The binder covers a largely greasy stretch of its target, a groove between a short helix and a β-strand, with flexible loops at either end. The target is the bacterial EndoU nuclease domain-containing protein from Flavobacteriaceae, and the binder is a 94-residue helical minibinder. Every effect on binding described here is a structure prediction model's guess, probably a sensible one, but nothing was measured.

Target sequence: MLPRNWSLERIKEEVAWVYENTVAKGVDPDFINSKGHKFYDGLTSEKSFRIRIEIKNENIINAHPKL

Starting binder sequence: DDEVYTIPIEDFTEAADNIFEEVAVDDPELKRDFAKVLARFLRAAERAGGSDGTLRLSSSQIEGLFDEASNTPNDQVRAFLLFFIFTLLLNSED

Predicted complex (target, then binder):
Amino acid sequence: MLPRNWSLERIKEEVAWVYENTVAKGVDPDFINSKGHKFYDGLTSEKSFRIRIEIKNENIINAHPKL
Amino acid sequence: DDEVYTIPIEDFTEAADNIFEEVAVDDPELKRDFAKVLARFLRAAERAGGSDGTLRLSSSQIEGLFDEASNTPNDQVRAFLLFFIFTLLLNSED
């Protein structure tokens, strides 16, 4: 079940959670696009769904649900 | 209260394209519903934007986008819109 009442602050917290459990731990990216941007998929802290984050030059530039 | 968020148009477009590609893969009806709401976001941003390749959205406009997203009945569309708003703020200058 996707979030009904998540605030922007909660989204920020969960994106940080995914980052800490993928990028920060040196996990290989799940996908690299033609521009060299790295994508990482990780579960939310409650393991309710997956979030894909996109990394450009070590910065998170996008995050969205990965269904 | 009326803080202004300045977002390069190219960052907005890239964020939208990435989400649209994810939505389009799994559900054509979801794609259509997301595209309708995204078009409203783009129209609002264009009215607020300048001629210099940036979009300027006030705090009030961001709250309005968040409110519209939160009232979207389809759970998947709502989640994607909320994350899209987060991504816009993530890419805002200052």

On the target, Leu8, Ile11, Lys12 and Val15 lie on the helix, Ile60 to Lys66 form the strand, and Leu2 to Ser7, Phe49 and Leu67 sit in loops. Most of the binder's modelled contacts come from its helix 4. Phe83 is the central one, touching Ile11, Phe49, Ile51, Ala63, His64 and Pro65. Phe86 lies against the target helix, Phe80 against His64, Pro65 and Leu67, and Leu90 against Ile60 and Ile61. Thr87 and Asn91 add hydrogen bonds along the strand. Helix 1 contributes Glu22, which forms a salt bridge with Lys66, and helix 3 contributes Phe66, next to Ser7 and Leu8.

## Round 1: Phe66Ile and Phe83Ser

This double swap on helices 3 and 4 was a poorer predicted binder than the starting design, which stayed the current lead. Phe66 had rested on Ser7 and Leu8, and Phe83 had filled the middle of the interface. The model could not place the new version reliably, so its contacts can't be read. A likely reason is that serine is too small and polar to replace a phenylalanine among so many hydrophobic target residues, though the pair was not separated.

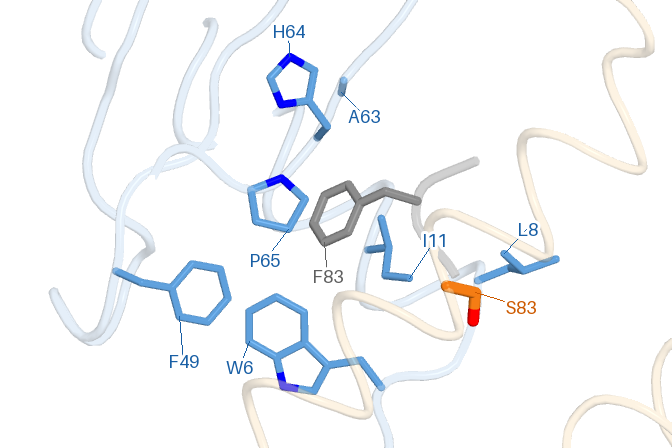
Close-up of Phe83Ser, with the old side chain in gray, the new one in orange and target residues Trp6, Leu8, Ile11, Phe49, Ala63, His64 and Pro65 in blue. Here and below, any dashes link polar atoms that lie close in one sampled model; the text follows the consensus of the predictions, so the two can differ.

## Round 2: Phe83Ile

Alone on the starting design, this swap was predicted to impair binding severely, and it was dropped. Here the effect belongs to position 83 only. Isoleucine is hydrophobic too, yet the model lost its confident placement of the binder. Presumably the side chain is too small, and lacks the flat ring, to cover what Phe83 covered from Ile11 across to Pro65.

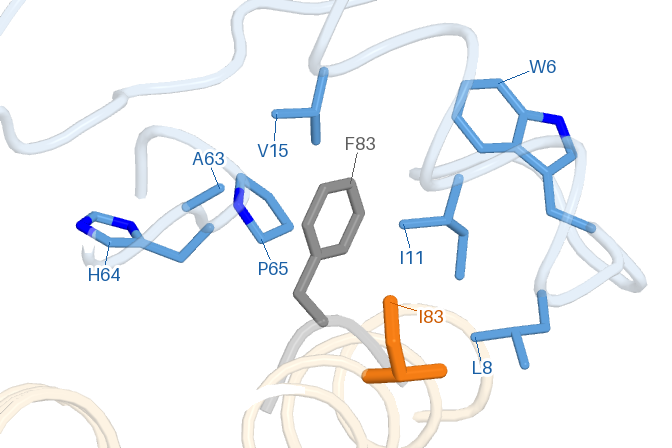
Close-up of Phe83Ile with target residues Trp6, Leu8, Ile11, Val15, Ala63, His64 and Pro65.

## Round 3: Ala15Val, Ile19Leu and Phe80Thr

The modelled interface deteriorated sharply with these three swaps, and none was kept. Ala15 had only grazed Asn62 from helix 1, Ile19 had sat against His64, and Phe80 had lain on His64, Pro65 and Leu67. No dependable arrangement of the complex came back. Losing the large aromatic side chain at 80 is the most plausible cause, but the three swaps were never tested apart.

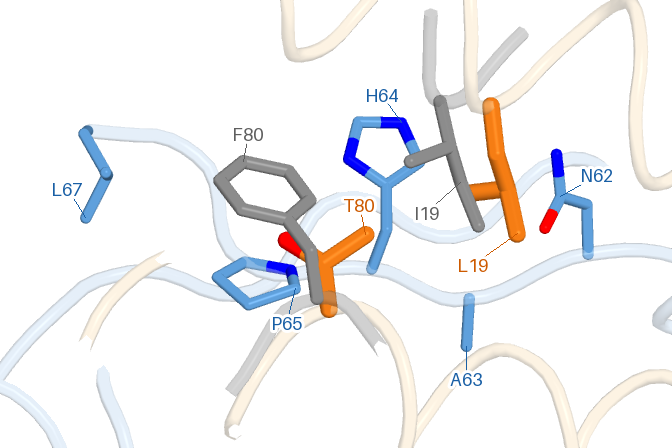
Close-up of Ile19Leu and Phe80Thr with target residues Asn62, Ala63, His64, Pro65 and Leu67.

## Round 4: Phe66His

This single swap on helix 3 made a better predicted binder than the starting design and became the current lead. Phe66 had touched Ser7 and Leu8. His66 kept Leu8, gave up Ser7 and gained a hydrogen bond to the backbone of Trp6. Histidine is both aromatic and polar, which probably lets it serve a greasy neighbor and a backbone group together. Nearby, Asp75 came to rest on Leu2 in place of Gln76, and Leu82 met Pro3.

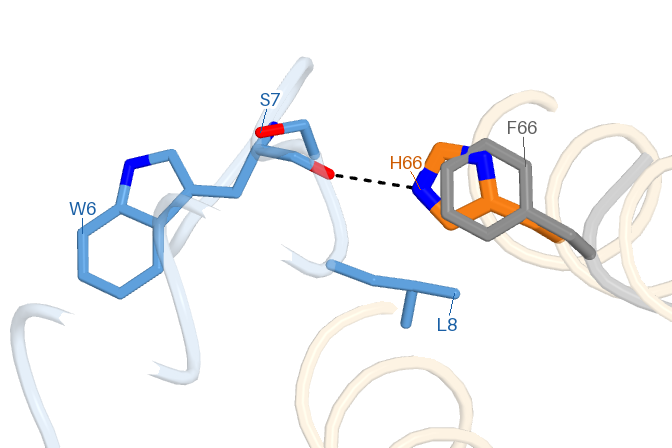
Close-up of Phe66His with target residues Trp6, Ser7 and Leu8.

## Round 5: Asp75Asn, Phe86Met and Thr87Arg

Together these helix 4 swaps were predicted to destabilize the complex badly, so the lead with His66 stood. In that lead, Asp75 touched Leu2, Phe86 lay across Ile11, Lys12, Val15 and Ala63, and Thr87 hydrogen-bonded to Asn62 and to the backbone of Ala63. The altered design had no pose worth trusting. One possible reason is that arginine is far too bulky for the spot where threonine fitted, but any of the three could have contributed.

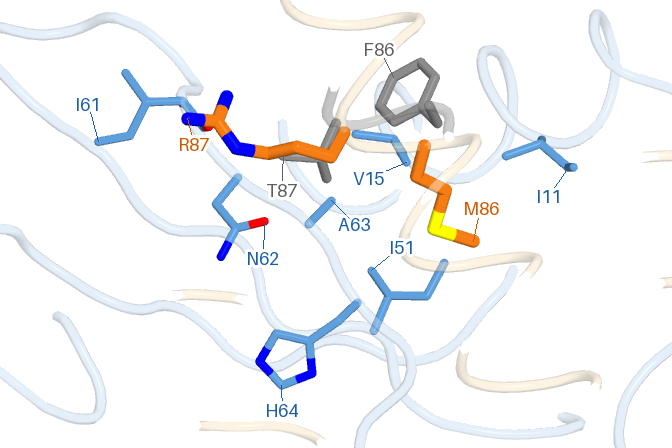
Close-up of Phe86Met and Thr87Arg with target residues Ile11, Val15, Ile51, Ile61, Asn62, Ala63 and His64.

## Round 6: Asp94Gln

The model saw essentially no change in binding, and the swap was not adopted. Residue 94 is in the loose tail at the end of the binder, and neither aspartate nor glutamine held any lasting contact with the target. That alone probably accounts for the flat result.

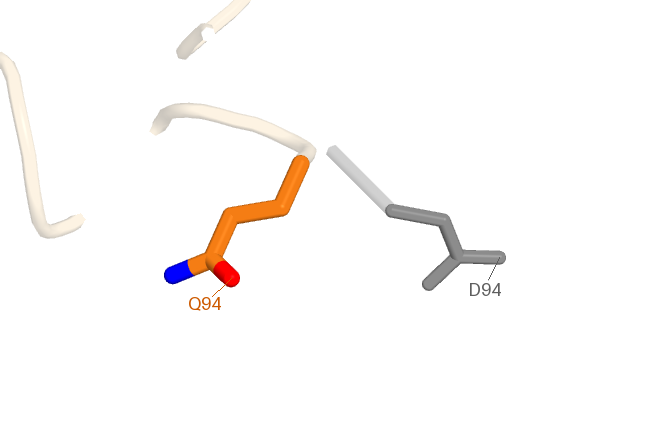
Close-up of Asp94Gln, with no target residue close enough to be drawn.

## Round 7: Glu22Ile and Phe80Tyr

This pair was predicted to improve binding, and both swaps joined His66 in the current lead. Glu22, on helix 1, had touched His64 and Lys66 and paired with the lysine's charge. Ile22 kept only His64, while the binder's Asp26 took over the salt bridge to Lys66. Tyr80 held the same neighbors as Phe80, Pro65 and Leu67. Contacts to Glu54 and Lys35, at the edge, disappeared. Perhaps the gain reflects a hydrophobic residue added at 22 without leaving Lys66 unpaired, but the two swaps can't be credited separately.

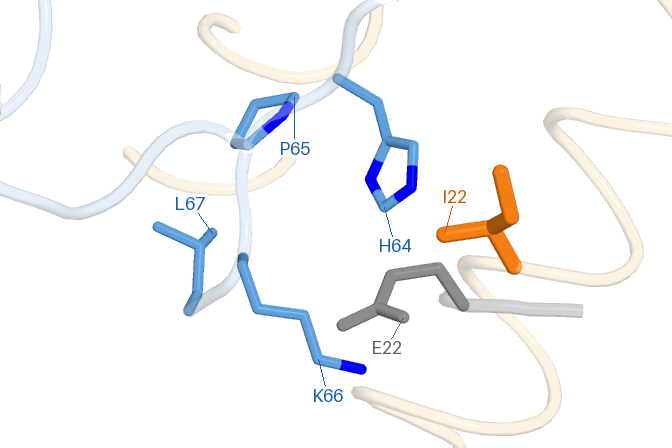
Close-up of Glu22Ile with target residues His64, Pro65, Lys66 and Leu67.

## Round 8: Ile19Val and Leu82Ala

The modelled interface deteriorated greatly, and the current lead was unchanged. Ile19 had merely brushed His64, and Val19 lost even that. Leu82, on helix 4, had rested on Pro3, whereas Ala82 only skimmed Leu8 and Ile11. The Asp26 salt bridge to Lys66 and a hydrogen bond from Arg78 to the backbone of Pro3 went as well. Alanine is probably too short to hold the loop at Pro3.

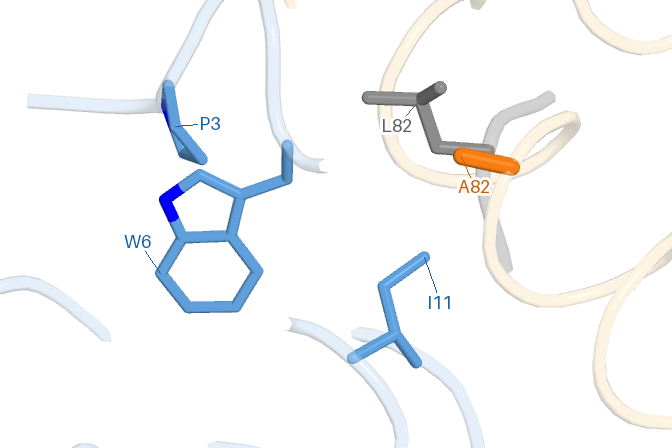
Close-up of Leu82Ala with target residues Pro3, Trp6 and Ile11.

## Round 9: Glu14Asp, Ile22Gly and Leu82Gln

As a set, these were a far poorer predicted binder, and all three were discarded. Residue 14 had no steady contact before or after. Gly22 dropped the contact with His64, Gln82 traded a firm hold on Pro3 for fleeting touches around it, and Asp26 again lost Lys66. Glycine has no side chain to offer His64, which may explain part of the damage.

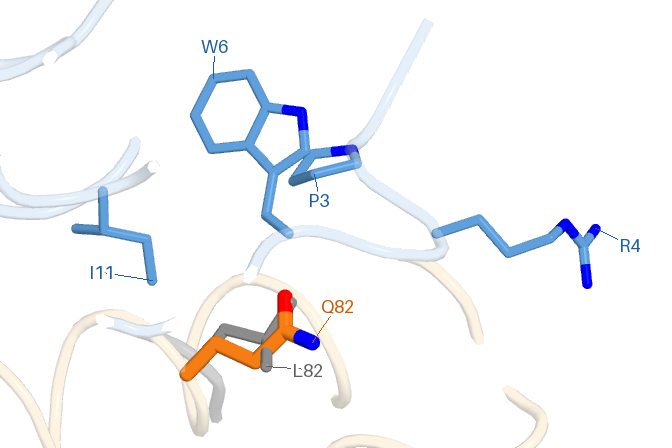
Close-up of Leu82Gln with target residues Pro3, Arg4, Trp6 and Ile11.

## Round 10: Ala15Ser, Phe86Tyr and Asp94Gln

This trio was predicted to stabilize the complex, and all three swaps entered the current lead. Residues 15 and 94 had no steady contact in either version, and Asp94Gln had made no difference by itself on an earlier lead. At 86, phenylalanine had touched Ile11, Lys12 and Val15; tyrosine held all three and reached Ala63. Keeping the aromatic ring probably preserved the fit against the target helix. Position 86 is the likeliest source of the gain, though that remains untested.

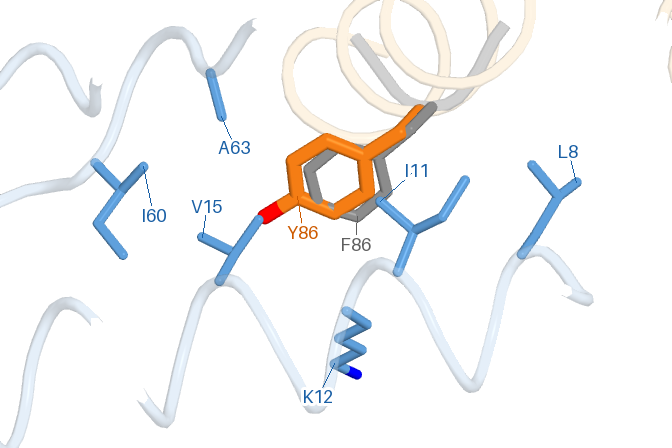
Close-up of Phe86Tyr with target residues Leu8, Ile11, Lys12, Val15, Ile60 and Ala63.

## Round 11: Ala79Val, Tyr80Lys and Phe83Ile

The prediction was a heavy loss of binding, and the lead stayed put. Ala79 had touched Pro3 and Pro65, Tyr80 had covered Pro65 and Leu67, and Phe83 had its wide set of partners, now including Trp6. With all three altered, the model no longer settled on a believable complex. Phe83Ile had already failed alone on the starting design, so it is a probable culprit, again for want of a large ring.

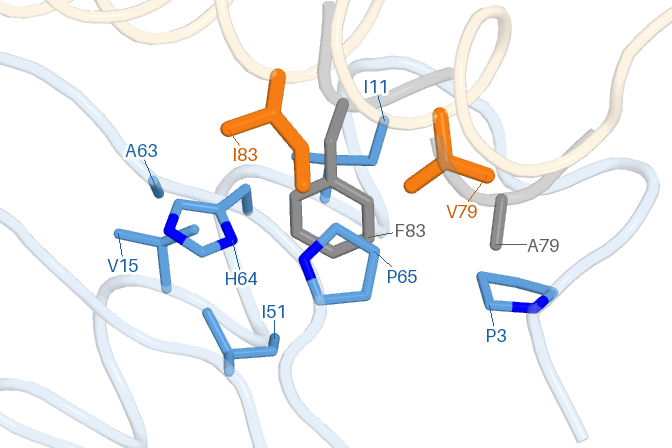
Close-up of Phe83Ile and Ala79Val with target residues Pro3, Ile11, Val15, Ile51, Ala63, His64 and Pro65.

## Round 12: Leu82Gln and Thr87Asn

With these two swaps the design became a poorer predicted binder, and neither was kept. The contacts hardly show why. Gln82 still met Pro3, and Asn87 repeated threonine's hydrogen bonds to Asn62 and the backbone of Ala63. His66 even gained Ser7, while Tyr86 lost Ala63. It may be that a polar glutamine is simply a less comfortable neighbor for proline than leucine is.

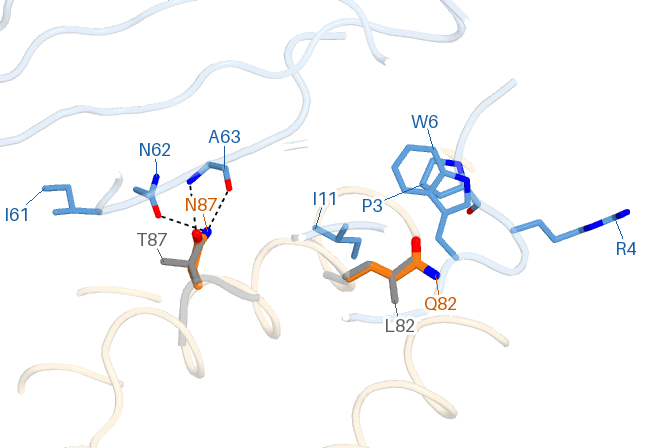
Close-up of Thr87Asn and Leu82Gln with target residues Pro3, Arg4, Trp6, Ile11, Ile61, Asn62 and Ala63.

## Round 13: Ile85Val and Thr87Asn

Binding was predicted to suffer strongly, and the lead again held. Val85 still touched Leu8, as Ile85 had, and Asn87 kept every contact of Thr87. Leu89 and Leu90 picked up Leu8 and Asn62, but Asp26 let go of Lys66 entirely. That lost charge pairing may have hurt, yet the contacts don't fully explain so large a drop.

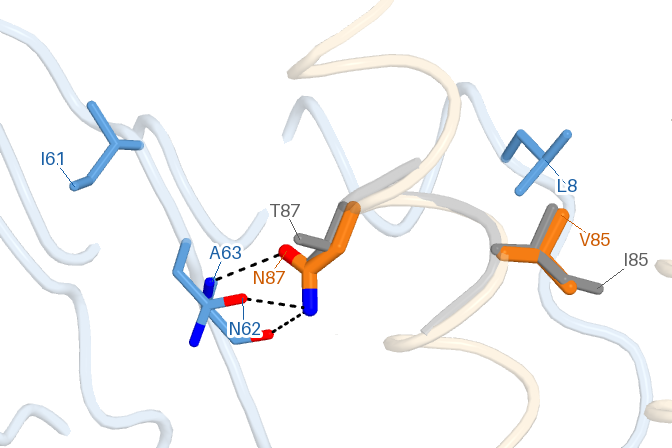
Close-up of Thr87Asn and Ile85Val with target residues Leu8, Ile61, Asn62 and Ala63.

## Round 14: Leu90Val

This lone swap near the end of helix 4 was predicted to impair binding, and leucine stayed. Leu90 had touched both Ile60 and Ile61; Val90 kept only Ile61. The shorter side chain probably covers less of the strand. New contacts from Glu14 to Lys35 and from Leu82 to Ile11 did not make up for it.

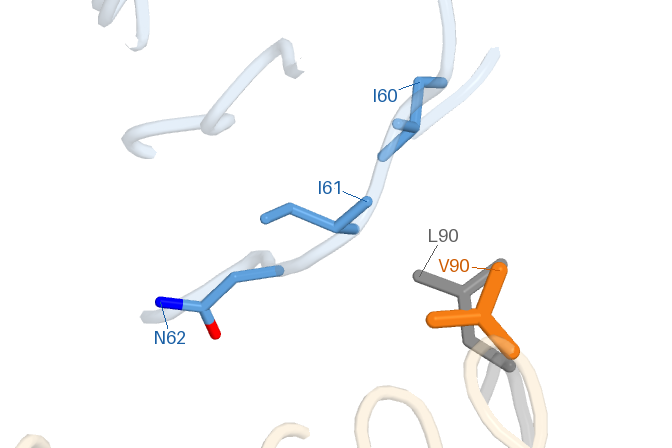
Close-up of Leu90Val with target residues Ile60, Ile61 and Asn62.

## Round 15: Ala79Gly, Phe83Leu and Ile85Thr

The modelled interface was far poorer with this trio, and nothing was carried forward. The lead had Ala79 on Pro3 and Pro65, Phe83 at the center and Ile85 on Leu8. Once more, the model gave no placement firm enough to interpret. All three swaps remove hydrophobic bulk, which is the simplest explanation, without showing which mattered most.

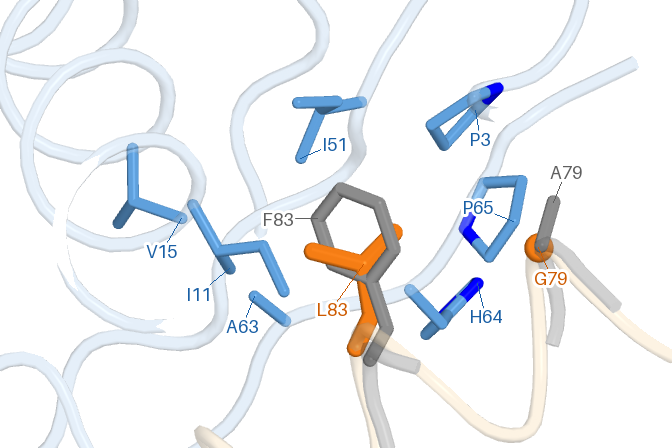
Close-up of Phe83Leu and Ala79Gly with target residues Pro3, Ile11, Val15, Ile51, Ala63, His64 and Pro65.

## Round 16: Ala79Leu and Leu81Met

The pair made a better predicted binder, and both swaps were adopted. Ala79 had touched Pro3 and Pro65; Leu79 kept both and added Phe49. Residue 81 had no steady contact either way. Arg78 gained a hydrogen bond to the backbone of Arg4, while Asp26 packed less closely on Lys66. The larger hydrophobic side chain at 79 is the likely benefit, though Leu81Met was not tested apart.

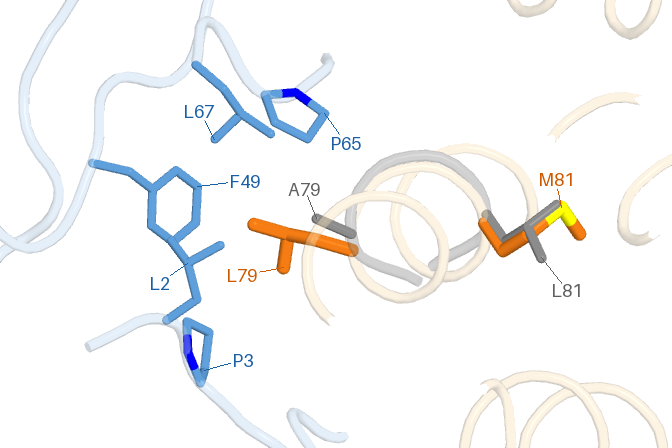
Close-up of Ala79Leu and Leu81Met with target residues Leu2, Pro3, Phe49, Pro65 and Leu67.

## The final design

The last lead is the best of the run, and is predicted to bind far better than the starting design. It carries Ala15Ser, Glu22Ile, Phe66His, Ala79Leu, Phe80Tyr, Leu81Met, Phe86Tyr and Asp94Gln.

Final binder sequence: DDEVYTIPIEDFTESADNIFEIVAVDDPELKRDFAKVLARFLRAAERAGGSDGTLRLSSSQIEGLHDEASNTPNDQVRLYMLFFIYTLLLNSEQ

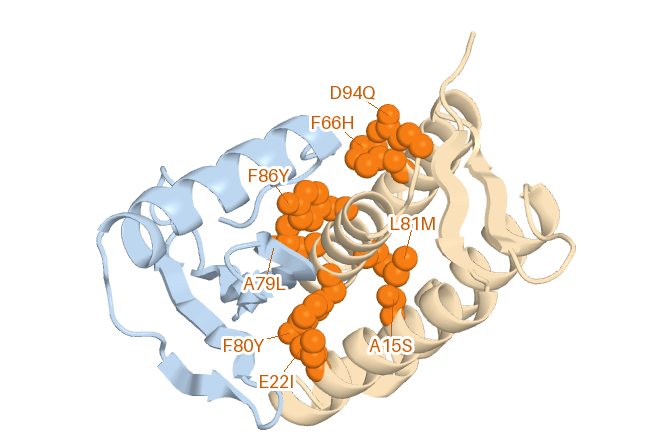
The whole final complex, with the target in pale blue, the binder in pale orange and the side chains that differ from the start as orange spheres.

## What this target wants from a binder

The predictions favor a helix that lays large hydrophobic and aromatic side chains along the groove. Position 83 is the clearest case: it wants phenylalanine. Isoleucine failed there alone, and serine, isoleucine and leucine all sat in losing combinations. Position 90 favors leucine over valine, also shown by a single swap.

Position 86 seems to want an aromatic residue, with tyrosine in a winning set and methionine in a losing one. Position 80 looks similar: tyrosine did well in company, while threonine and lysine appeared in failures. At 79, leucine came with a gain, and valine and glycine with losses. Leucine at 82 and isoleucine at 85 are the safer choices, since every alternative belonged to a losing group.

Polar groups pay where the target offers them a partner. Histidine at 66, tested alone, suits the Trp6 backbone beside Leu8. Threonine at 87 suits Asn62 and Ala63; arginine and asparagine there came only with losses, though never alone. Isoleucine at 22 faces His64 well, provided something such as Asp26 can still pair with Lys66.

What to avoid, on these predictions, is shrinking the central side chains or putting charge among them. Changes in the loose tail, such as at 94, can be expected to matter little.